The target was the tRNA threonylcarbamoyladenosine biosynthesis protein TsaE from a Paracoccaceae bacterium: MRELAYSLAPCLPQRGALLIKGPLGAGKTCFCRHLIQAKQVLEINHYEDVPSPTFTLIQTYQFDNSEIWHCDLYRINKSGELSELGLEEGFENALCLVEWPEKLDDAKINGLANIQIITNSNPDERELIFHSLSPRWKKFSNVFESIKF

The starting design was a 94-residue minibinder: QRLLISVESRRDGGGLEFEVRLRFLDDEDESLITMLKRYKRAIENIIELFEELIEEDDDEDNKEYLERYKKAYKKAEELLEEEKEKERRRRRRR

Co-folded model of the target and the binder:
Amino acid sequence: MRELAYSLAPCLPQRGALLIKGPLGAGKTCFCRHLIQAKQVLEINHYEDVPSPTFTLIQTYQFDNSEIWHCDLYRINKSGELSELGLEEGFENALCLVEWPEKLDDAKINGLANIQIITNSNPDERELIFHSLSPRWKKFSNVFESIKF
Amino acid sequence: QRLLISVESRRDGGGLEFEVRLRFLDDEDESLITMLKRYKRAIENIIELFEELIEEDDDEDNKEYLERYKKAYKKAEELLEEEKEKERRRRRRR
Repeated sequence: MRELAYSLAPCLPQRGALLIKGPLGAGKTCFCRHLIQAKQVLEINHYEDVPSPTFTLIQTYQFDNSEIWHCDLYRINKSGELSELGLEEGFENALCLVEWPEKLDDAKINGLANIQIITNSNPDERELIFHSLSPRWKKFSNVFESIKF
Repeated sequence: QRLLISVESRRDGGGLEFEVRLRFLDDEDESLITMLKRYKRAIENIIELFEELIEEDDDEDNKEYLERYKKAYKKAEELLEEEKEKERRRRRRR
């Protein structure tokens, strides 16, 4: 998971949304953390811990010319709560990494991509399915497809 | 030894839709040094990807991404050396 996220981080778009789906314990937060840490290492030349957004709902990370919002929507029950978080502004002005995105209206998000994490009976095995209709994610898709461990 | 099981891709809608499936073994017990060595090798493959894309296509973004991955490779070398030095210091104290 860590190596994959580090390989993908340099080709992340500056704005848009990456929606992360999968069961509890599938590695969603771990993947997001590694993406953020890799970008921190590359752009601000240091490594720091990225705390889980378990109770904060949104954590933001500033870079030289961009911003990442790490969001966990598991506890959101009402659509009005989404508006109060300012997530619409995040989608237009930052790259949003969104866990538990099922309550979002995908049609309103420019620069959208999805990753679905699938587990099976082998606890060491993972399947990731990347999908996008947005040209912003083309280079990311090329790198994702080229991954060799 | 090999962690990658399969990669499958599909491009539809005149190339506007991208889907990639990646199946792999996630080695959570791997040392940081072993992970960094593998990461450097992955970056080498990605550098080759962008070098090929630059030859095939006049897309200015490819040159920028190539530079990002060259910087990532250099950073991975620095991190690997730092971790090796930490290990040497721990052994000297024992």

The binder's second strand paired with the target strand running from Arg126 to Ser132. Its two helices lay against the target's N-terminal helix, the region around Leu42 and the C-terminal helix carrying Val143. All structures and outcomes here were computed predictions, with nothing measured at the bench.

## Round 1: position 35

The p.Met35Lys variant lost a great deal of predicted strength against the starting design. Met35, on the binder's first helix, had rested against target Arg2 and Glu3, and with lysine there no reliable complex emerged. The spot probably preferred a nonpolar surface to a positive charge beside target Arg2.

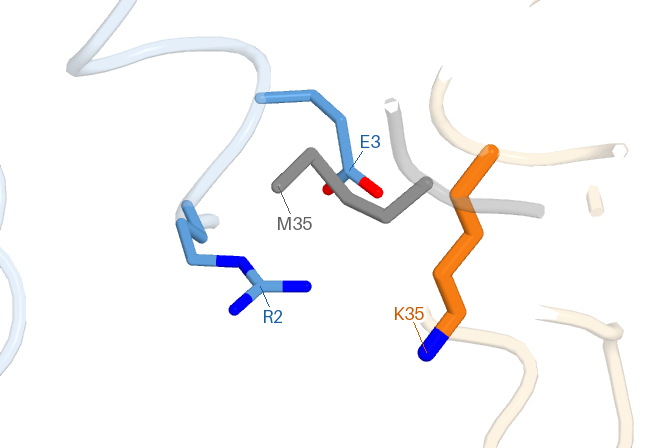
The p.Met35Lys change beside target Arg2 and Glu3, with the old side chain gray, the new one orange and target residues blue. These views use one predicted model apiece and draw its polar contacts as dashes; only those that persist from model to model count as bonds in the text.

## Round 2: position 32

Incorporating p.Leu32Glu boosted predicted affinity, and this became the running best. The leucine, also on the first helix, had only grazed target Arg2, whereas glutamate formed a salt bridge with it, a likely source of the gain. Farther along, the helix also picked up contacts with target Lys148 and Phe149.

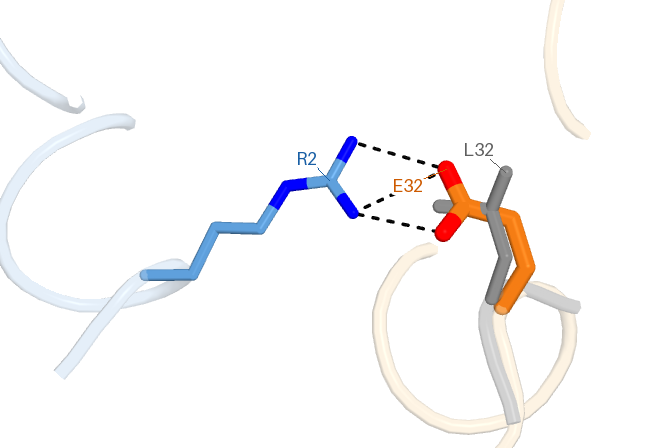
The p.Leu32Glu change beside target Arg2.

## Round 3: position 69

Carrying p.Tyr69Ile, the binder was predicted to be far weaker than the running best. From the second helix, Tyr69 had hydrogen-bonded to the backbone of target Ser7 and lain against target Pro10, Cys11 and Val143. The variant could not be placed with confidence, presumably because isoleucine lacked both the ring's reach and its hydroxyl.

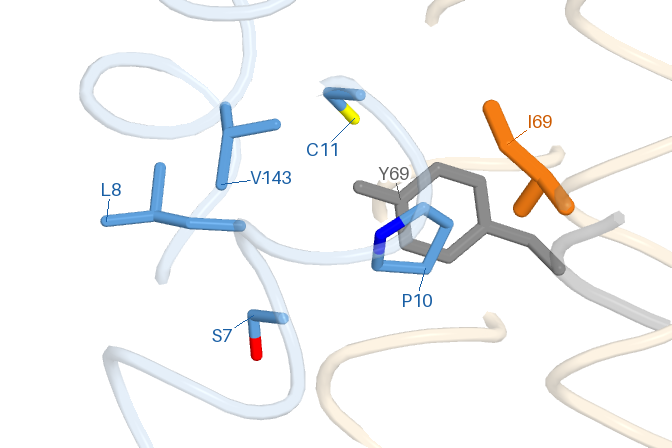
The p.Tyr69Ile change among target Ser7, Pro10, Cys11 and Val143.

## Round 4: positions 19 and 41

With p.Glu19Lys and p.Arg41Lys introduced, modelled affinity fell. On the binder's second strand, Lys19 kept the contact with target Ile129 and added target His131. On the first helix, Arg41 had leaned on target Phe149, but lysine merely brushed the neighbouring Lys148. Either the charge reversal or the lost packing could have been responsible.

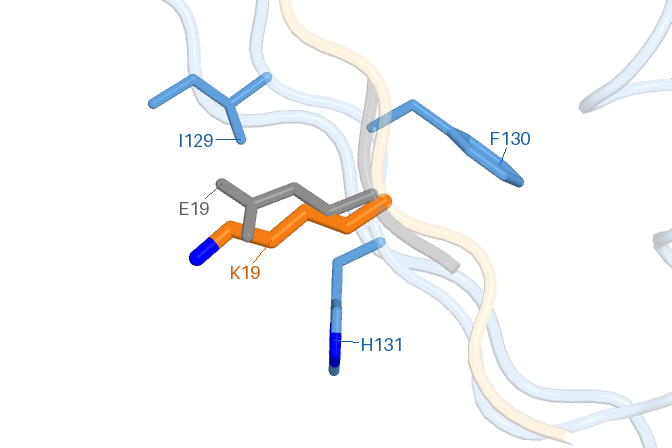
The p.Glu19Lys change beside target Ile129, Phe130 and His131.

## Round 5: positions 4 and 26

Assessed with p.Leu4Glu and p.Asp26Arg, the binder fell far short of the running best in the prediction. Both sat in loops. Asp26 had hydrogen-bonded to the backbones of target Met1 and Asp124, while arginine scarcely reached the latter. Glu4 lost the leucine's marginal contact with target Ile147 and Lys148. The lost anchor at 26 looked costlier, though the changes were not separated.

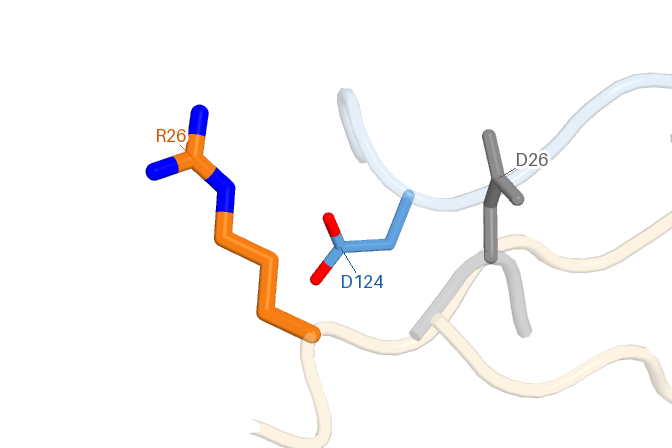
The p.Asp26Arg change near target Asp124, with the old binder laid onto the new pose.

## Round 6: position 35

Variant p.Met35Phe showed essentially no change in computed affinity and was not kept. The ring preserved methionine's contacts with target Arg2 and Glu3 and reached target Tyr6. Elsewhere, target Phe149 traded binder Arg38 and Arg41 for binder Leu4 and Phe24, so gains and losses may have cancelled.

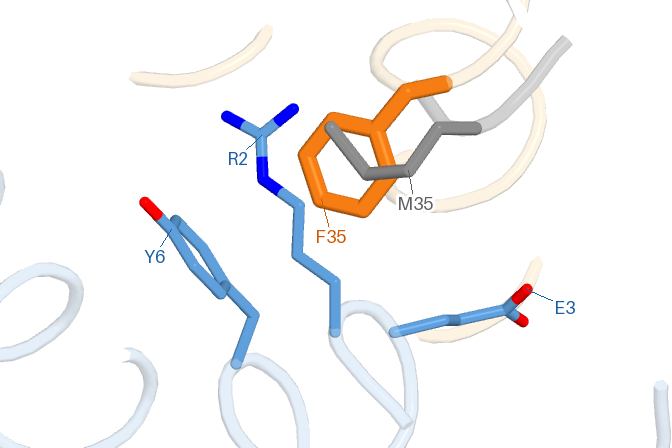
The p.Met35Phe change beside target Arg2, Glu3 and Tyr6.

## Round 7: positions 5 and 18

The interaction made by the p.Ile5Phe and p.Phe18Tyr variant lost predicted strength. On the first strand, Phe5 gave up isoleucine's contact with target Glu125. On the second, Tyr18 kept the backbone pairing with target Ser132 but exchanged target Phe130 and Trp137 for Pro135. Extra bulk at 5 or the hydroxyl at 18 may have fitted poorly.

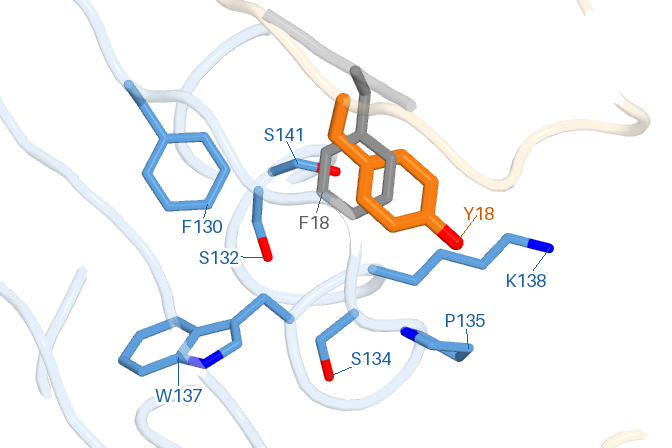
The p.Phe18Tyr change among target Phe130, Ser132, Pro135, Trp137, Lys138 and Ser141.

## Round 8: position 26

Incorporating p.Asp26Tyr left predicted affinity about the same, so aspartate stayed. Tyrosine lost the hydrogen bond to target Met1 but still lay against it, kept the backbone bond to target Asp124 and added contact with target Arg126. A negative charge was apparently dispensable in this loop position.

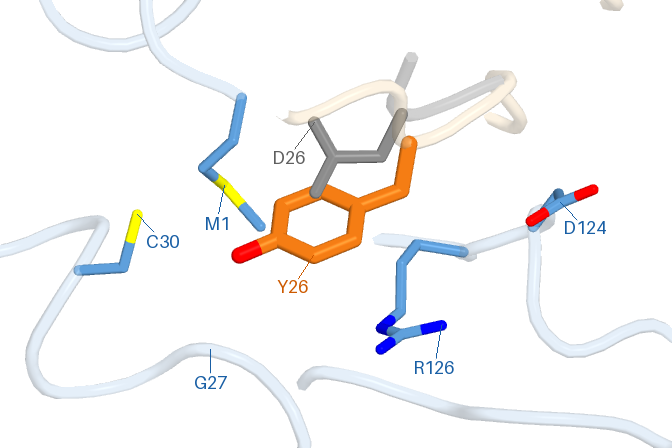
The p.Asp26Tyr change beside target Met1, Asp124 and Arg126.

## Round 9: positions 22 and 65

Carrying p.Leu22Val and p.Tyr65Arg, the design was expected to bind far more weakly than the running best, and it had no dependable docking arrangement. Leu22 had reached from the second strand to target Leu4 and Phe144, while Tyr65 on the second helix had covered target Cys11 and Lys139. Valine may have left a cavity, and arginine may have been repelled by that lysine.

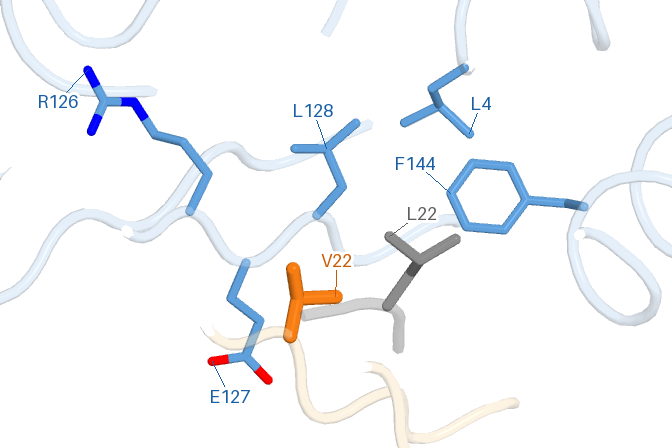
The p.Leu22Val change near target Leu4, Leu128 and Phe144, with the variant laid onto the earlier design's pose.

## Round 10: position 45

With p.Asn45Thr introduced, modelled affinity held steady, and the change was dropped. Threonine still touched target Lys148 from the first helix but lost asparagine's hydrogen bond to its backbone, suggesting that this bond contributed little.

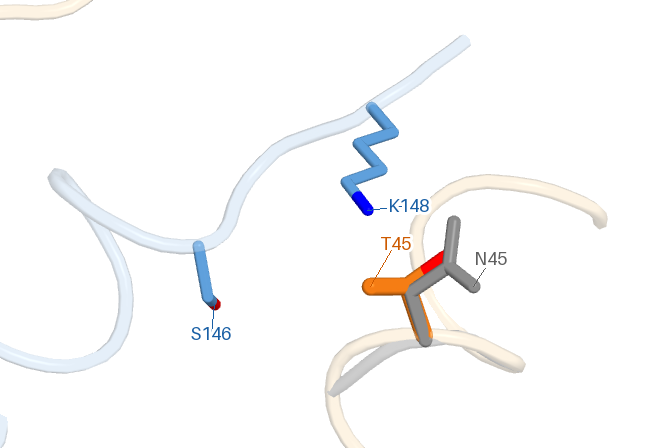
The p.Asn45Thr change beside target Ser146 and Lys148.

## Round 11: positions 35, 39 and 42

Assessed with p.Met35Phe, p.Tyr39Trp and p.Ala42Ser, the binder outperformed the running best in the prediction and replaced it. Along the first helix, Phe35 again reached target Tyr6. Trp39 kept tyrosine's contact with that residue, hydrogen-bonded to its backbone and extended to target Leu42. Ser42 exchanged alanine's contacts with target Lys148 and Phe149 for a hydrogen bond to target Ser7. Since Phe35 alone had been neutral, the gain probably required at least one of the other changes.

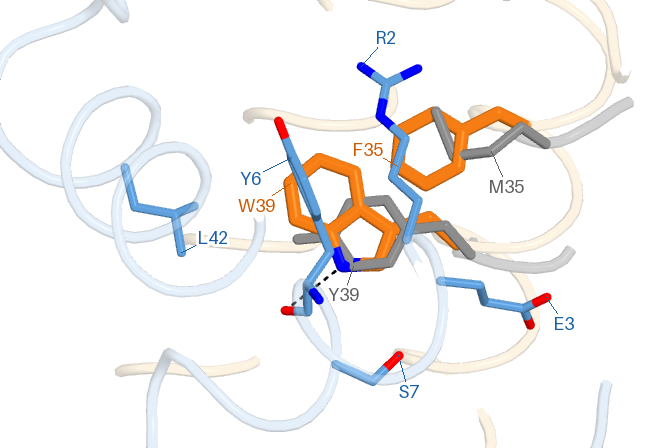
The p.Tyr39Trp and p.Met35Phe changes among target Arg2, Glu3, Tyr6, Ser7 and Leu42.

## Round 12: positions 11, 23 and 49

The variant with p.Arg11Ile, p.Arg23Glu and p.Leu49Tyr showed a loss in computed affinity. In the binder's strands, Ile11 lost the hydrogen bond to target Asn142, and Glu23 lost the salt bridge to target Glu125, placing an acid near an acidic patch. On the first helix, Tyr49 swapped target Val143 for Ser146. Charge repulsion was plausible, but any of the three could have contributed.

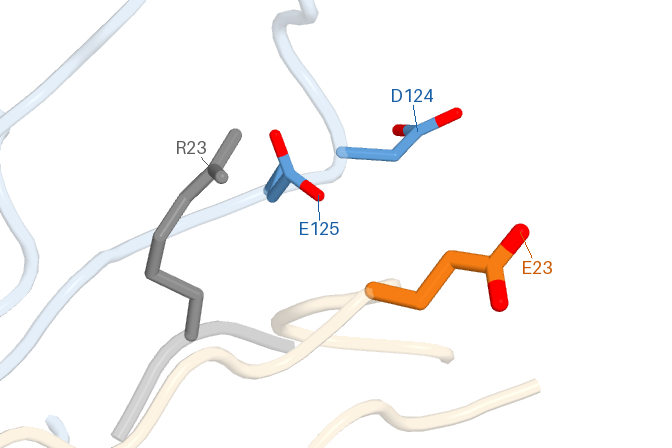
The p.Arg23Glu change near target Asp124 and Glu125, with the old binder laid onto the new pose.

## Round 13: positions 1, 3 and 19

The variant with p.Gln1Asp, p.Leu3Ser and p.Glu19Met roughly matched the running best in predicted strength and was not adopted. Binder position 1 still had no lasting partner, and Ser3 touched target Phe149 as leucine had. Met19 retained target Ile129 and added target His131, as Lys19 had, again with no net benefit to the variant.

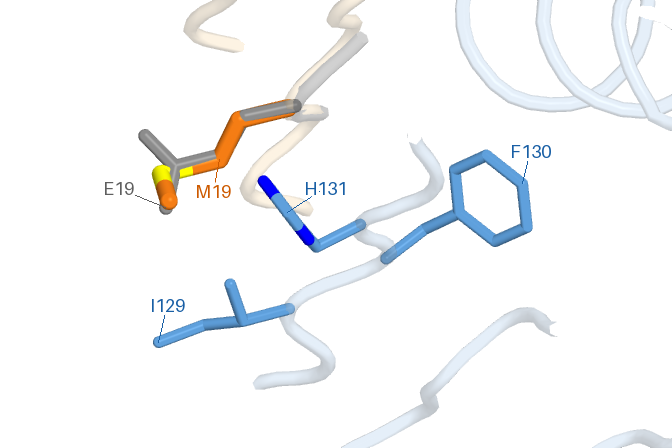
The p.Glu19Met change beside target Ile129, Phe130 and His131.

## Round 14: positions 69 and 75

Incorporating p.Tyr69Lys and p.Lys75Asn sharply reduced predicted affinity, leaving no credible model of the complex. The second helix lost the tyrosine that had engaged target Ser7, Pro10 and Val143, along with the long lysine that had lain across target Val41 and Leu42 and hydrogen-bonded to target Asn45. Round 3 suggested that losing the tyrosine could have sufficed.

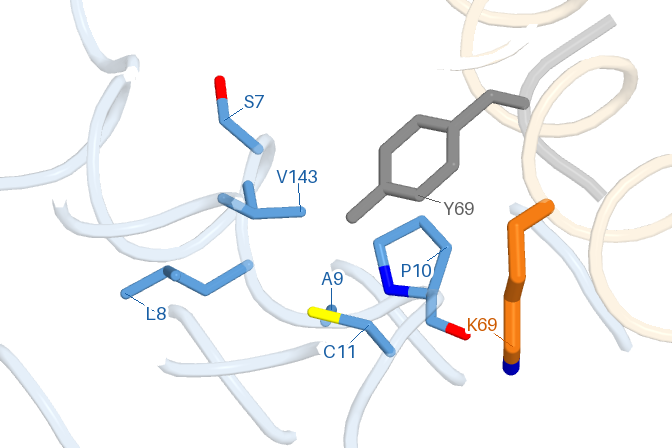
The p.Tyr69Lys change near target Ser7, Pro10 and Val143, with the variant laid onto the earlier design's pose.

## Round 15: positions 16, 24 and 35

Carrying p.Leu16Met, p.Phe24Val and p.Phe35Tyr, the binder was predicted to be weaker than the running best. On the second strand, Met16 reached target Pro135 where leucine had made only glancing contacts. Val24 kept its backbone pairing but lost the ring's packing against target Met1, Arg126 and Phe149, and Tyr35 lost target Tyr6. Those losses probably outweighed the new contact.

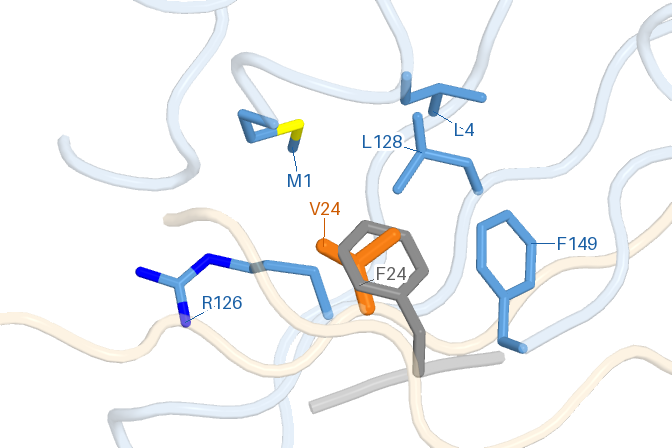
The p.Phe24Val change among target Met1, Leu4, Arg126, Leu128 and Phe149.

## Round 16: positions 4 and 26

With p.Leu4Val and p.Asp26Glu introduced, modelled affinity rose, and both were kept. Val4 held on to target Phe149 and added target Ile147. Glu26 preserved aspartate's hydrogen bonds and, being longer, also rested against target Asp124 and Arg126. Closer packing in either loop could have explained the gain.

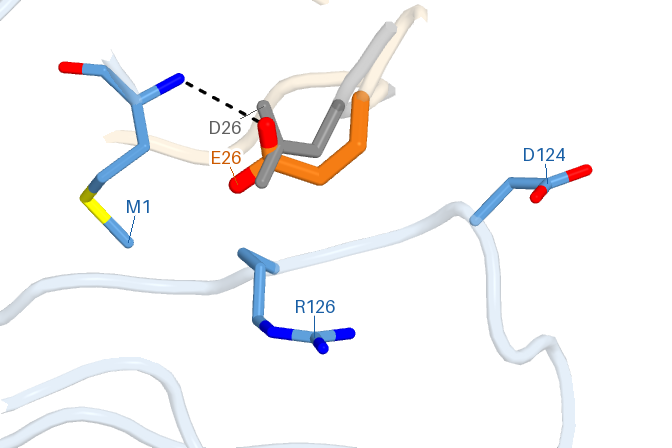
The p.Asp26Glu change beside target Met1, Asp124 and Arg126.

## The final design

The overall best combined p.Leu4Val, p.Asp26Glu, p.Leu32Glu, p.Met35Phe, p.Tyr39Trp and p.Ala42Ser, and was predicted to bind far better than the start: QRLVISVESRRDGGGLEFEVRLRFLEDEDESEITFLKRWKRSIENIIELFEELIEEDDDEDNKEYLERYKKAYKKAEELLEEEKEKERRRRRRR

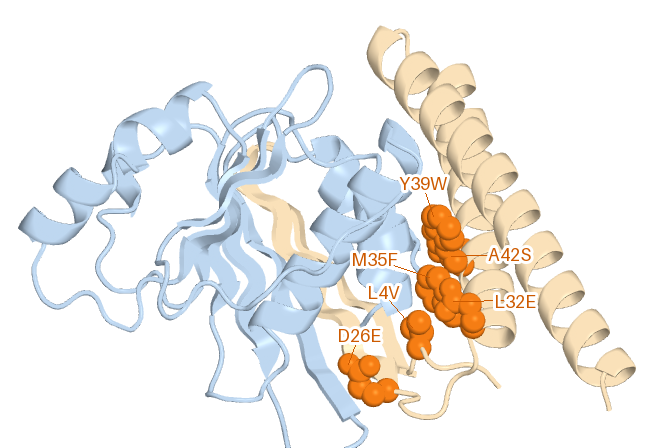
The final complex, with the target pale blue, the binder pale orange and side chains that differ from the start as orange spheres.

## What this target wanted

The predictions favored a binder strand paired with the target's, carrying large hydrophobic residues at 18, 22 and 24 and an arginine at 23 facing target Glu125, although that evidence came from combined changes. The clearest single requirement was binder Tyr69, with its ring against target Pro10 and Val143 and a hydrogen bond to the target backbone. The only isolated gain was an acid at 32 facing target Arg2.

In combination, the predictions also favored binder Phe35, Trp39 and Ser42 around target Tyr6 and Ser7, and binder Val4 and Glu26 at the target's two termini. They disfavored lysine at 35 and the loss of Tyr69, as well as variants that shrank 22 or 24 to valine, reversed the charge at 23, or put arginine at 26 or 65.